The starting design was a 65-residue minibinder that laid a short strand and two helices against a cupin from Alphaproteobacteria.

Target sequence: MTTGNINQIDPAQWDPALDAVAAAPANHKVLFENDNLRVLEVTLQAEEEEPVHHHRWPSVFVFDSVGGPIHDISPDGTVLPDNRDVIRAVEAWDGKGCLVVHPMAPQPAGRVLNKSGKLVHGIRIEMKR

Starting binder: PPLRIEPVPKAGGSTKPAARFAYPVKQMLEALKLFLSDEDVELVRKVLQRQVRKKKREQAAAEAQ

The predicted pose of the binder on its target:
């Protein structure tokens, strides 16, 4: 790895082998993709941890099942700071219908651990433009 | 821009929710119109409607067994 400057930070330059569909295919199923967007069905069982992966595009995430806590873990094992606004919204949600979260910034490579005891399931819409 | 987190309730007047994974397509599309072109919103609508139909078929098949 070179120390690179701006190119190492640009999500377009992130390792494609760690793209969510490539690195965590059991958790990310492509429902549709074109030049402008990619629609994923996301499934993460209670107590399951996703393999290391990234999402290089900003997203809208629509959950029909989700609970807290959900932890983001860096590749070196460090638990990243929680998304406090997301956690509070999930805890306040009555679980009926769906929960829409937007905008989700590009997420650098990490693992996602579902410690909620509840299925995480929904649709993630990645906006390429 | 600030994170927008919005619960979308079940359809009114109904006693039970639809099949599992029956996305609230209307509410999702209204949110998406703020961020996607009309063409892309229509594409997402078709994808979600197809997924809802697929899940309904799968549920019906499981119940028939």
């Amino acid at each position: 790895m070179t120390t690179g400057n701006i190119n190492q930070i640009d999500p377009a330059q992130w390792d494609p082998a760690l793209d969510a569909v490539a690195a965590a295919p059991a958790n990310h199923k492509v429902l549709f993709e074109n030049d402008n967007l990619r629609v994923l069905e996301v499934t993460l069982q209670a107590e399951e941890e996703e393999p290391v992966h990234h999402h290089r595009w900003p997203s809208v995430f629509v959950f029909d099942s989700v609970g807290g806590p959900i932890h983001d873990i860096s590749p070196d094992g460090t638990v990243l700071p929680d998304n406090r606004d997301v956690i509070r919204a999930v805890e306040a949600w009555d679980g009926k219908g769906c929960l829409v979260v937007h905008p989700m910034a590009p997420q650098p490579a990490g693992r996602v651990l579902n410690k909620s005891g509840k299925l995480v399931h929904g649709i993630r819409i990645e906006m390429k433009r | 821009p600030p994170l927008r987190i919005e619960p979308v309730p079940k359809a009114g007047g109904s006693t039970k929710p639809a099949a599992r994974f029956a996305y609230p397509v209307k509410q999702m599309l209204e949110a998406l119109k703020l961020f996607l072109s009309d063409e892309d919103v229509e594409l997402v609508r078709k994808v979600l409607q197809r997924q809802v139909r697929k899940k309904k078929r799968e549920q019906a098949a499981a119940e028939a067994q």

The binder's strand paired with target C98, V100 and H102 through backbone hydrogen bonds. Its helices covered a largely hydrophobic sheet surface, including target F32, L37, V60, V62 and I125, and binder K55 formed a salt bridge with target E41. All structures and binding effects described here came from computation, not experiment. Each trial made one substitution in the template, meaning the best design up to that point.

## Trial 1: position 28

M to A at position 28 was expected to leave affinity about the same, and the template was kept. In the first helix, alanine still touched target V62 as methionine had, and binder F35 gained contact with target P103. The longer side chain apparently added little in this template.

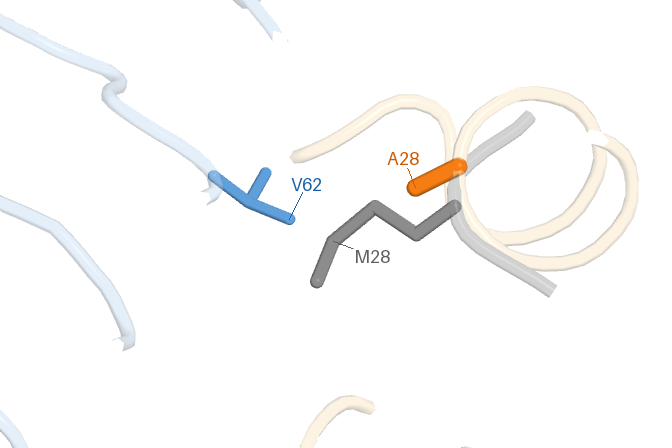
M to A at position 28 beside target V62, with the old side chain gray, the new one orange and target residues blue. The close-ups each come from a single predicted structure, whose polar contacts are dashed; some don't hold up in repeat predictions, and the text doesn't count them.

## Trial 2: position 44

V to G at position 44 was expected to reduce affinity. Valine, in the second helix, had rested against target L37 and I125, whereas the variant could not be placed reliably. Glycine probably cost both hydrophobic contact and helix stability.

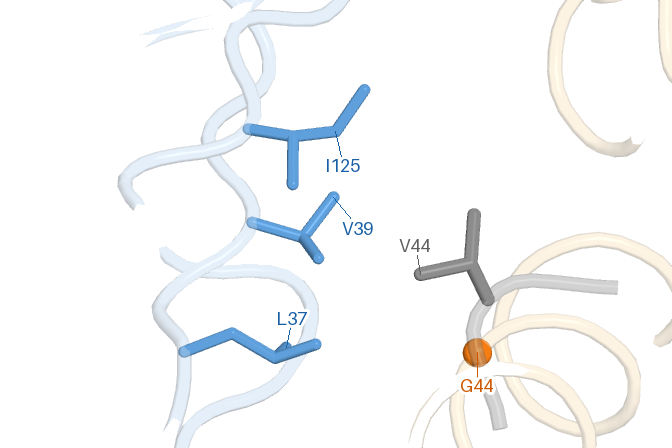
V to G at position 44, with target L37, V39 and I125.

## Trial 3: position 20

With R to V at position 20, the design was expected to be a stronger binder, and it became the template. Neither residue made steady contact with the target. Further along the first helix, however, binder P24 and Q27 now met target G97, and binder M28 reached target C98. The benefit may have been indirect, through better seating of this helix.

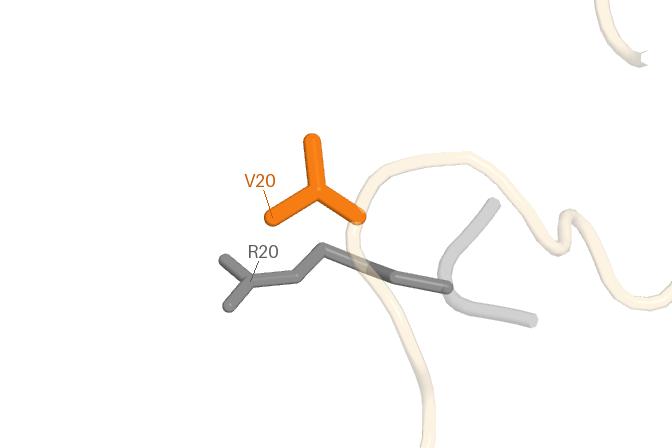
R to V at position 20, with no target residue near enough to draw.

## Trial 4: position 8

V to L at position 8 was expected to give a weaker binder. Leucine preserved the strand's backbone hydrogen bond to target C98 but lost valine's packing against target C98 and V100. The first helix also lost its contacts with target G97. Compact, beta-branched valine favors strands and probably fitted this site better.

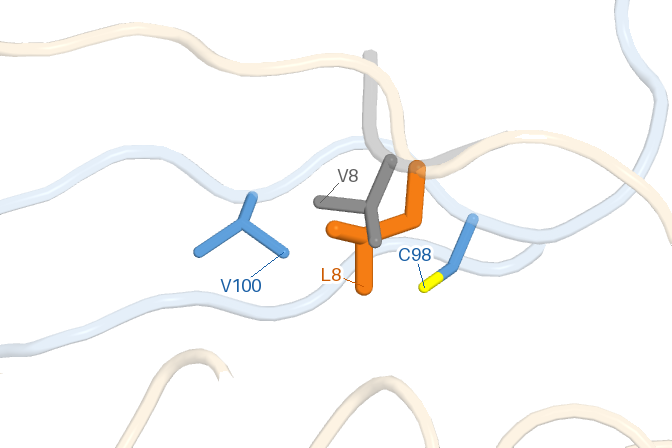
V to L at position 8, with target C98 and V100.

## Trial 5: position 9

Reduced affinity was expected from P to T at position 9. This loop proline had only grazed target K96, and threonine found no steady partner. The contacts explained little, though proline's rigidity may have steadied the loop following the strand.

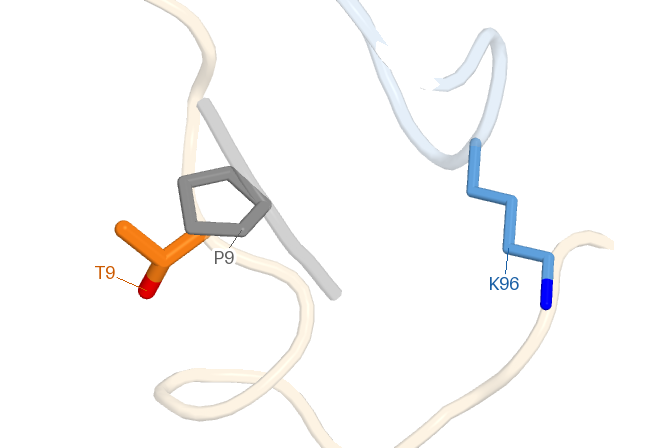
P to T at position 9, near target K96.

## Trial 6: position 28

M to A at position 28, now in the template carrying V20, was expected to reduce affinity greatly. Here methionine had reached target V62, D64, C98 and I123, while alanine only brushed target V62 and V100. The substitution had been neutral in trial 1, so its cost seemed to depend on how fully the methionine was engaged.

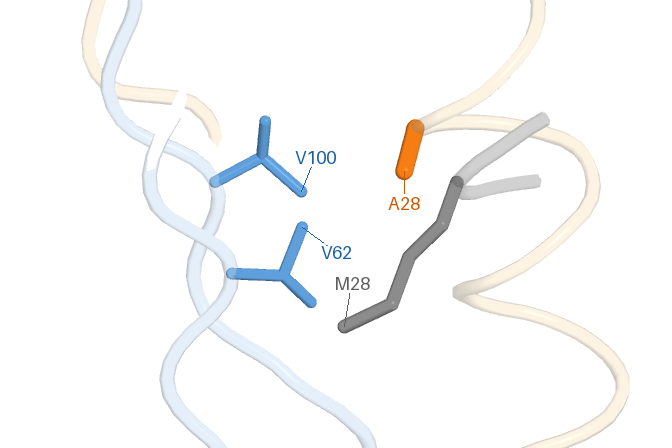
M to A at position 28, with target V62 and V100 and the old binder overlaid on the new pose.

## Trial 7: position 27

Q to I at position 27 was expected to make a weaker binder. Glutamine had lain against target G97 in a loop, but isoleucine made no lasting contact. Binder P24 also traded target D64 and G97 for C98. Extra hydrophobicity presumably offered little without a surface to bury it against.

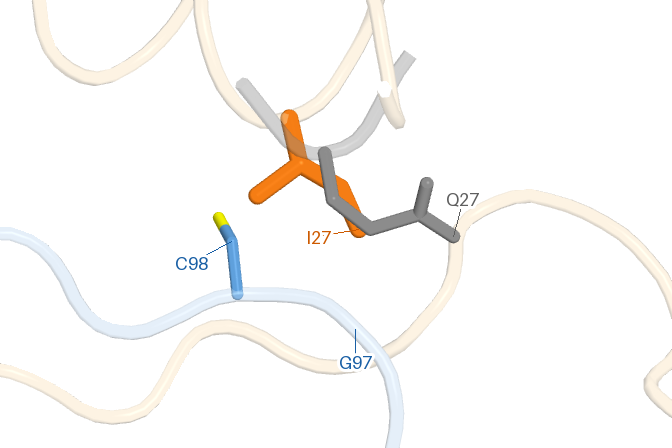
Q to I at position 27, with target G97 and C98.

## Trial 8: position 4

A large reduction in affinity was expected from R to D at position 4. Arginine had lain along target H102 and shared a backbone hydrogen bond with it, whereas aspartate scarcely reached it. The pose shifted, and the backbone bond between binder E6 and target V100 also disappeared. Aspartate is short and a poor strand former, which may have loosened the pairing.

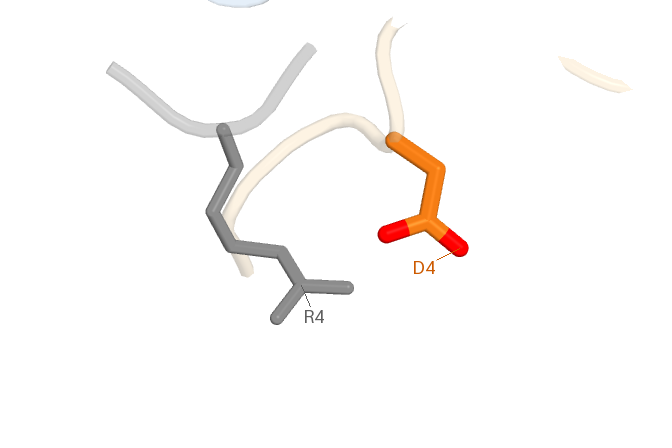
R to D at position 4, with the old binder overlaid on the new pose and no target residue near enough to draw.

## Trial 9: position 47

With V to W at position 47, the design was expected to be a much weaker binder. Valine had nestled against target L31 and F32, and no dependable pose emerged for the variant. The bulky indole was probably too large for the space between the second helix and the target's sheet.

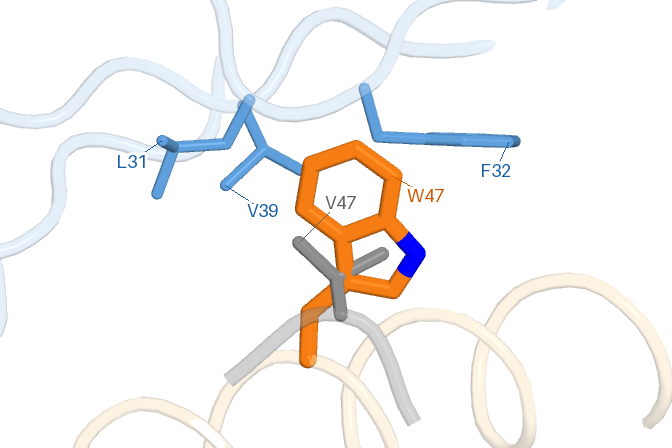
V to W at position 47, with target L31, F32 and V39.

## Trial 10: position 35

F to W at position 35 was expected to reduce affinity. Both rings touched target V60 and P103 from the end of the first helix, but tryptophan exchanged target H102 for M127. Binder V8 and P24 lost contacts too, suggesting that accommodating the larger ring disturbed the fit elsewhere.

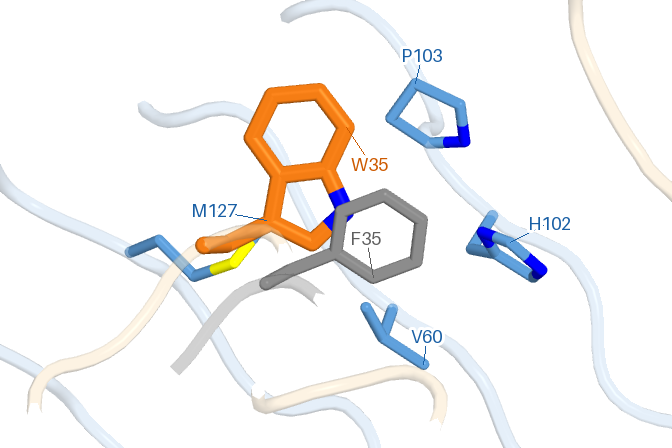
F to W at position 35, with target V60, H102, P103 and M127 and the old binder overlaid on the new pose.

## Trial 11: position 23

A weaker binder was expected from Y to I at position 23. Tyrosine had hydrogen-bonded to target E41 and leaned on target H121. In a shifted pose, isoleucine merely skimmed target D64, probably because it lacked the ring's reach and the hydroxyl that suited this polar patch.

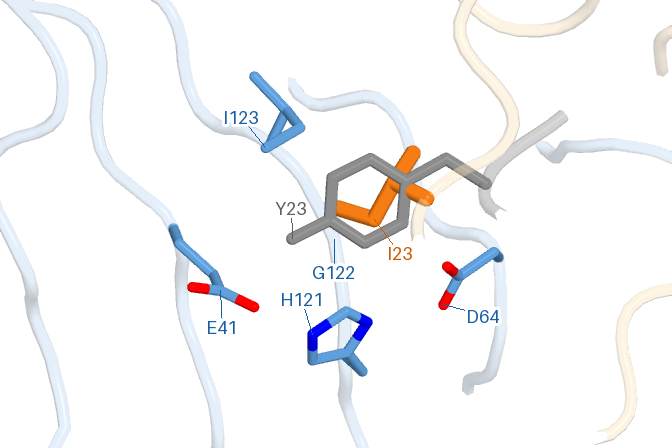
Y to I at position 23, with target E41, D64, H121 and I123.

## Trial 12: position 40

D to E at position 40 was expected to reduce affinity. Glutamate retained aspartate's contact with target L37 and added hydrogen bonds to target N34 and N36, but the binder adopted a different pose. The local gains did not explain the outcome, and the rearrangement may have outweighed them.

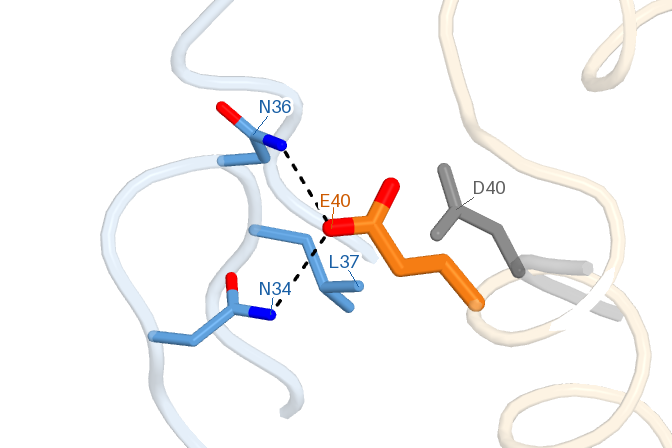
D to E at position 40, with target N34, N36 and L37.

## Trial 13: position 32

L to W at position 32 was expected to yield a far weaker binder. Tryptophan kept leucine's contacts with target V60, V62 and I125 and added I123. Meanwhile, binder V8 lost its packing against target C98, and binder P24 and Q27 left target G97. The added bulk may have propped the first helix away from the target.

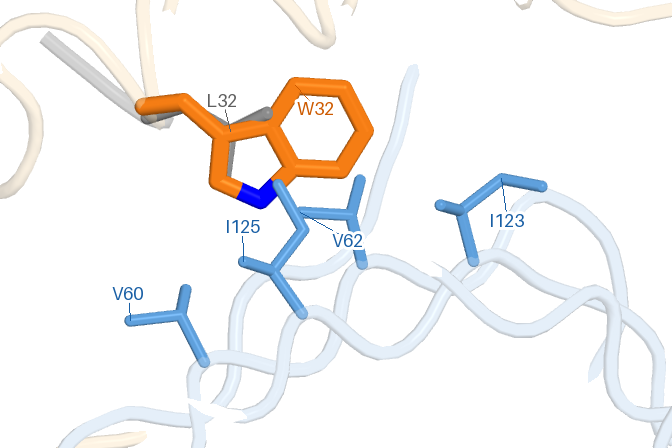
L to W at position 32, with target V60, V62, I123 and I125.

## Trial 14: position 43

Sharply reduced affinity was expected with L to V at position 43. Either residue touched target F32, but binder Y23, P24 and Q27 lost contacts on the other helix. Valine's shorter reach and lower helix propensity may have contributed, although the local contacts did not account for so large an effect.

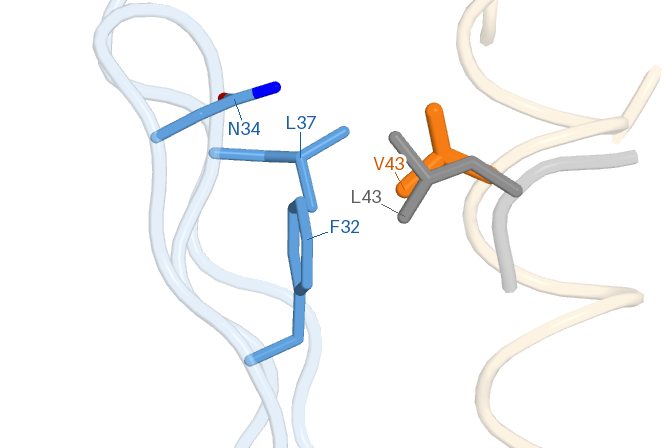
L to V at position 43, with target F32, N34 and L37.

## Trial 15: position 55

K to H at position 55 was expected to produce a weaker binder. The salt bridge to target E41 vanished, histidine made no steady contact, and the pose shifted. Shorter and mostly uncharged at neutral pH, histidine was probably a poor partner for this acidic site.

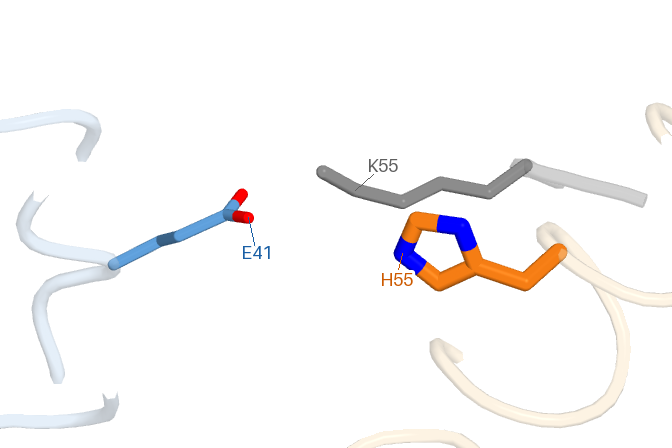
K to H at position 55, with target E41.

## Trial 16: position 24

P to A at position 24 was expected to enhance affinity greatly, and this design became the template. Proline had touched target D64 and G97, while alanine settled against target C98 in a shifted pose. Binder L3, P7 and V20 gained contacts with target D82, W93 and G97, respectively, although binder Y23, Q27 and M28 gave up others. Proline lacks the amide hydrogen used in helical hydrogen bonds, so alanine may have let the first helix sit more comfortably.

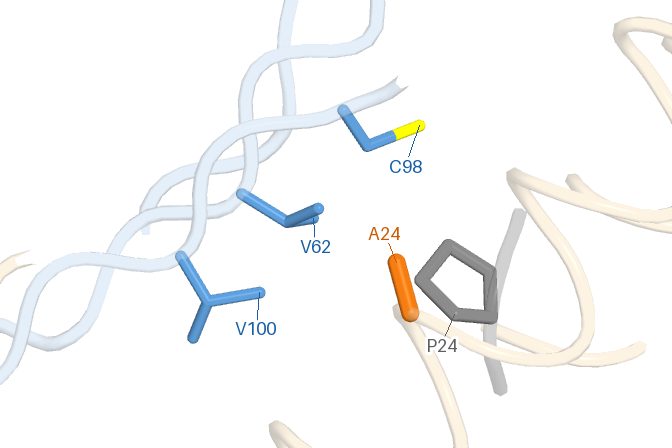
P to A at position 24, with target V62, C98 and V100 and the old binder overlaid on the new pose.

## Trial 17: position 50

Essentially unchanged affinity was expected from R to N at position 50, so the template was retained. Arginine had only glanced off target L31, and asparagine made no steady contact, consistent with a position at the margin of the interface.

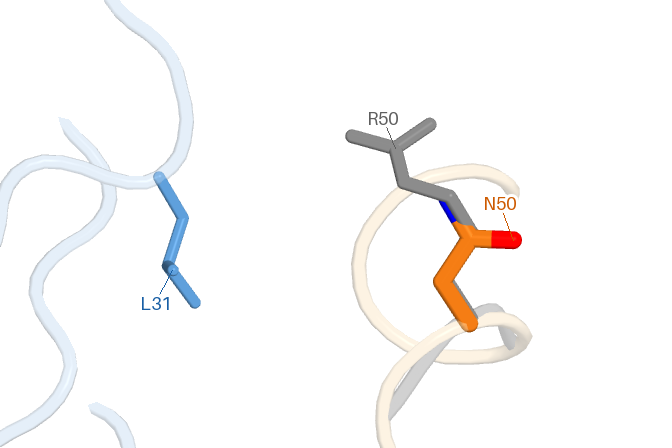
R to N at position 50, near target L31.

## What the predictions favored

The best design carried R to V at position 20 and P to A at position 24. It was expected to be a much stronger binder than the start, and its interface was predicted with confidence.

Final binder: PPLRIEPVPKAGGSTKPAAVFAYAVKQMLEALKLFLSDEDVELVRKVLQRQVRKKKREQAAAEAQ

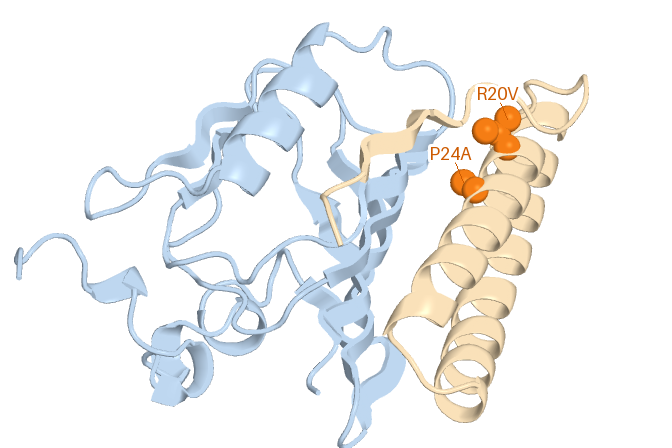
The final complex, with the target pale blue, the binder pale orange and the side chains that differ from the start as orange spheres.

The predictions favored a binder strand whose R4, E6 and V8 paired with target H102, V100 and C98, while binder I5 lay against target V86, L99 and V101. In the first helix, they preferred valine at 20 and alanine at 24, both beside target C98. Binder M28, L32 and F35 covered the hydrophobic surface around target V60, and binder L43, V44 and V47 covered target L31, F32 and L37. Tyrosine at 23, glutamine at 27, aspartate at 40 and proline at 9 each outranked the alternative tried. Lysine suited the acidic patch, where binder K54 and K55 ended up paired with target E41 and D64.

The predictions disfavored tryptophan at binder positions 32, 35 and 47, smaller residues at 43 and 44, and alanine at 28 once methionine was well engaged. They also went against aspartate at 4, leucine at 8 and histidine at 55. Overall, they favored closely fitting hydrophobic side chains on an undisturbed strand and helices over added bulk or extra local contacts.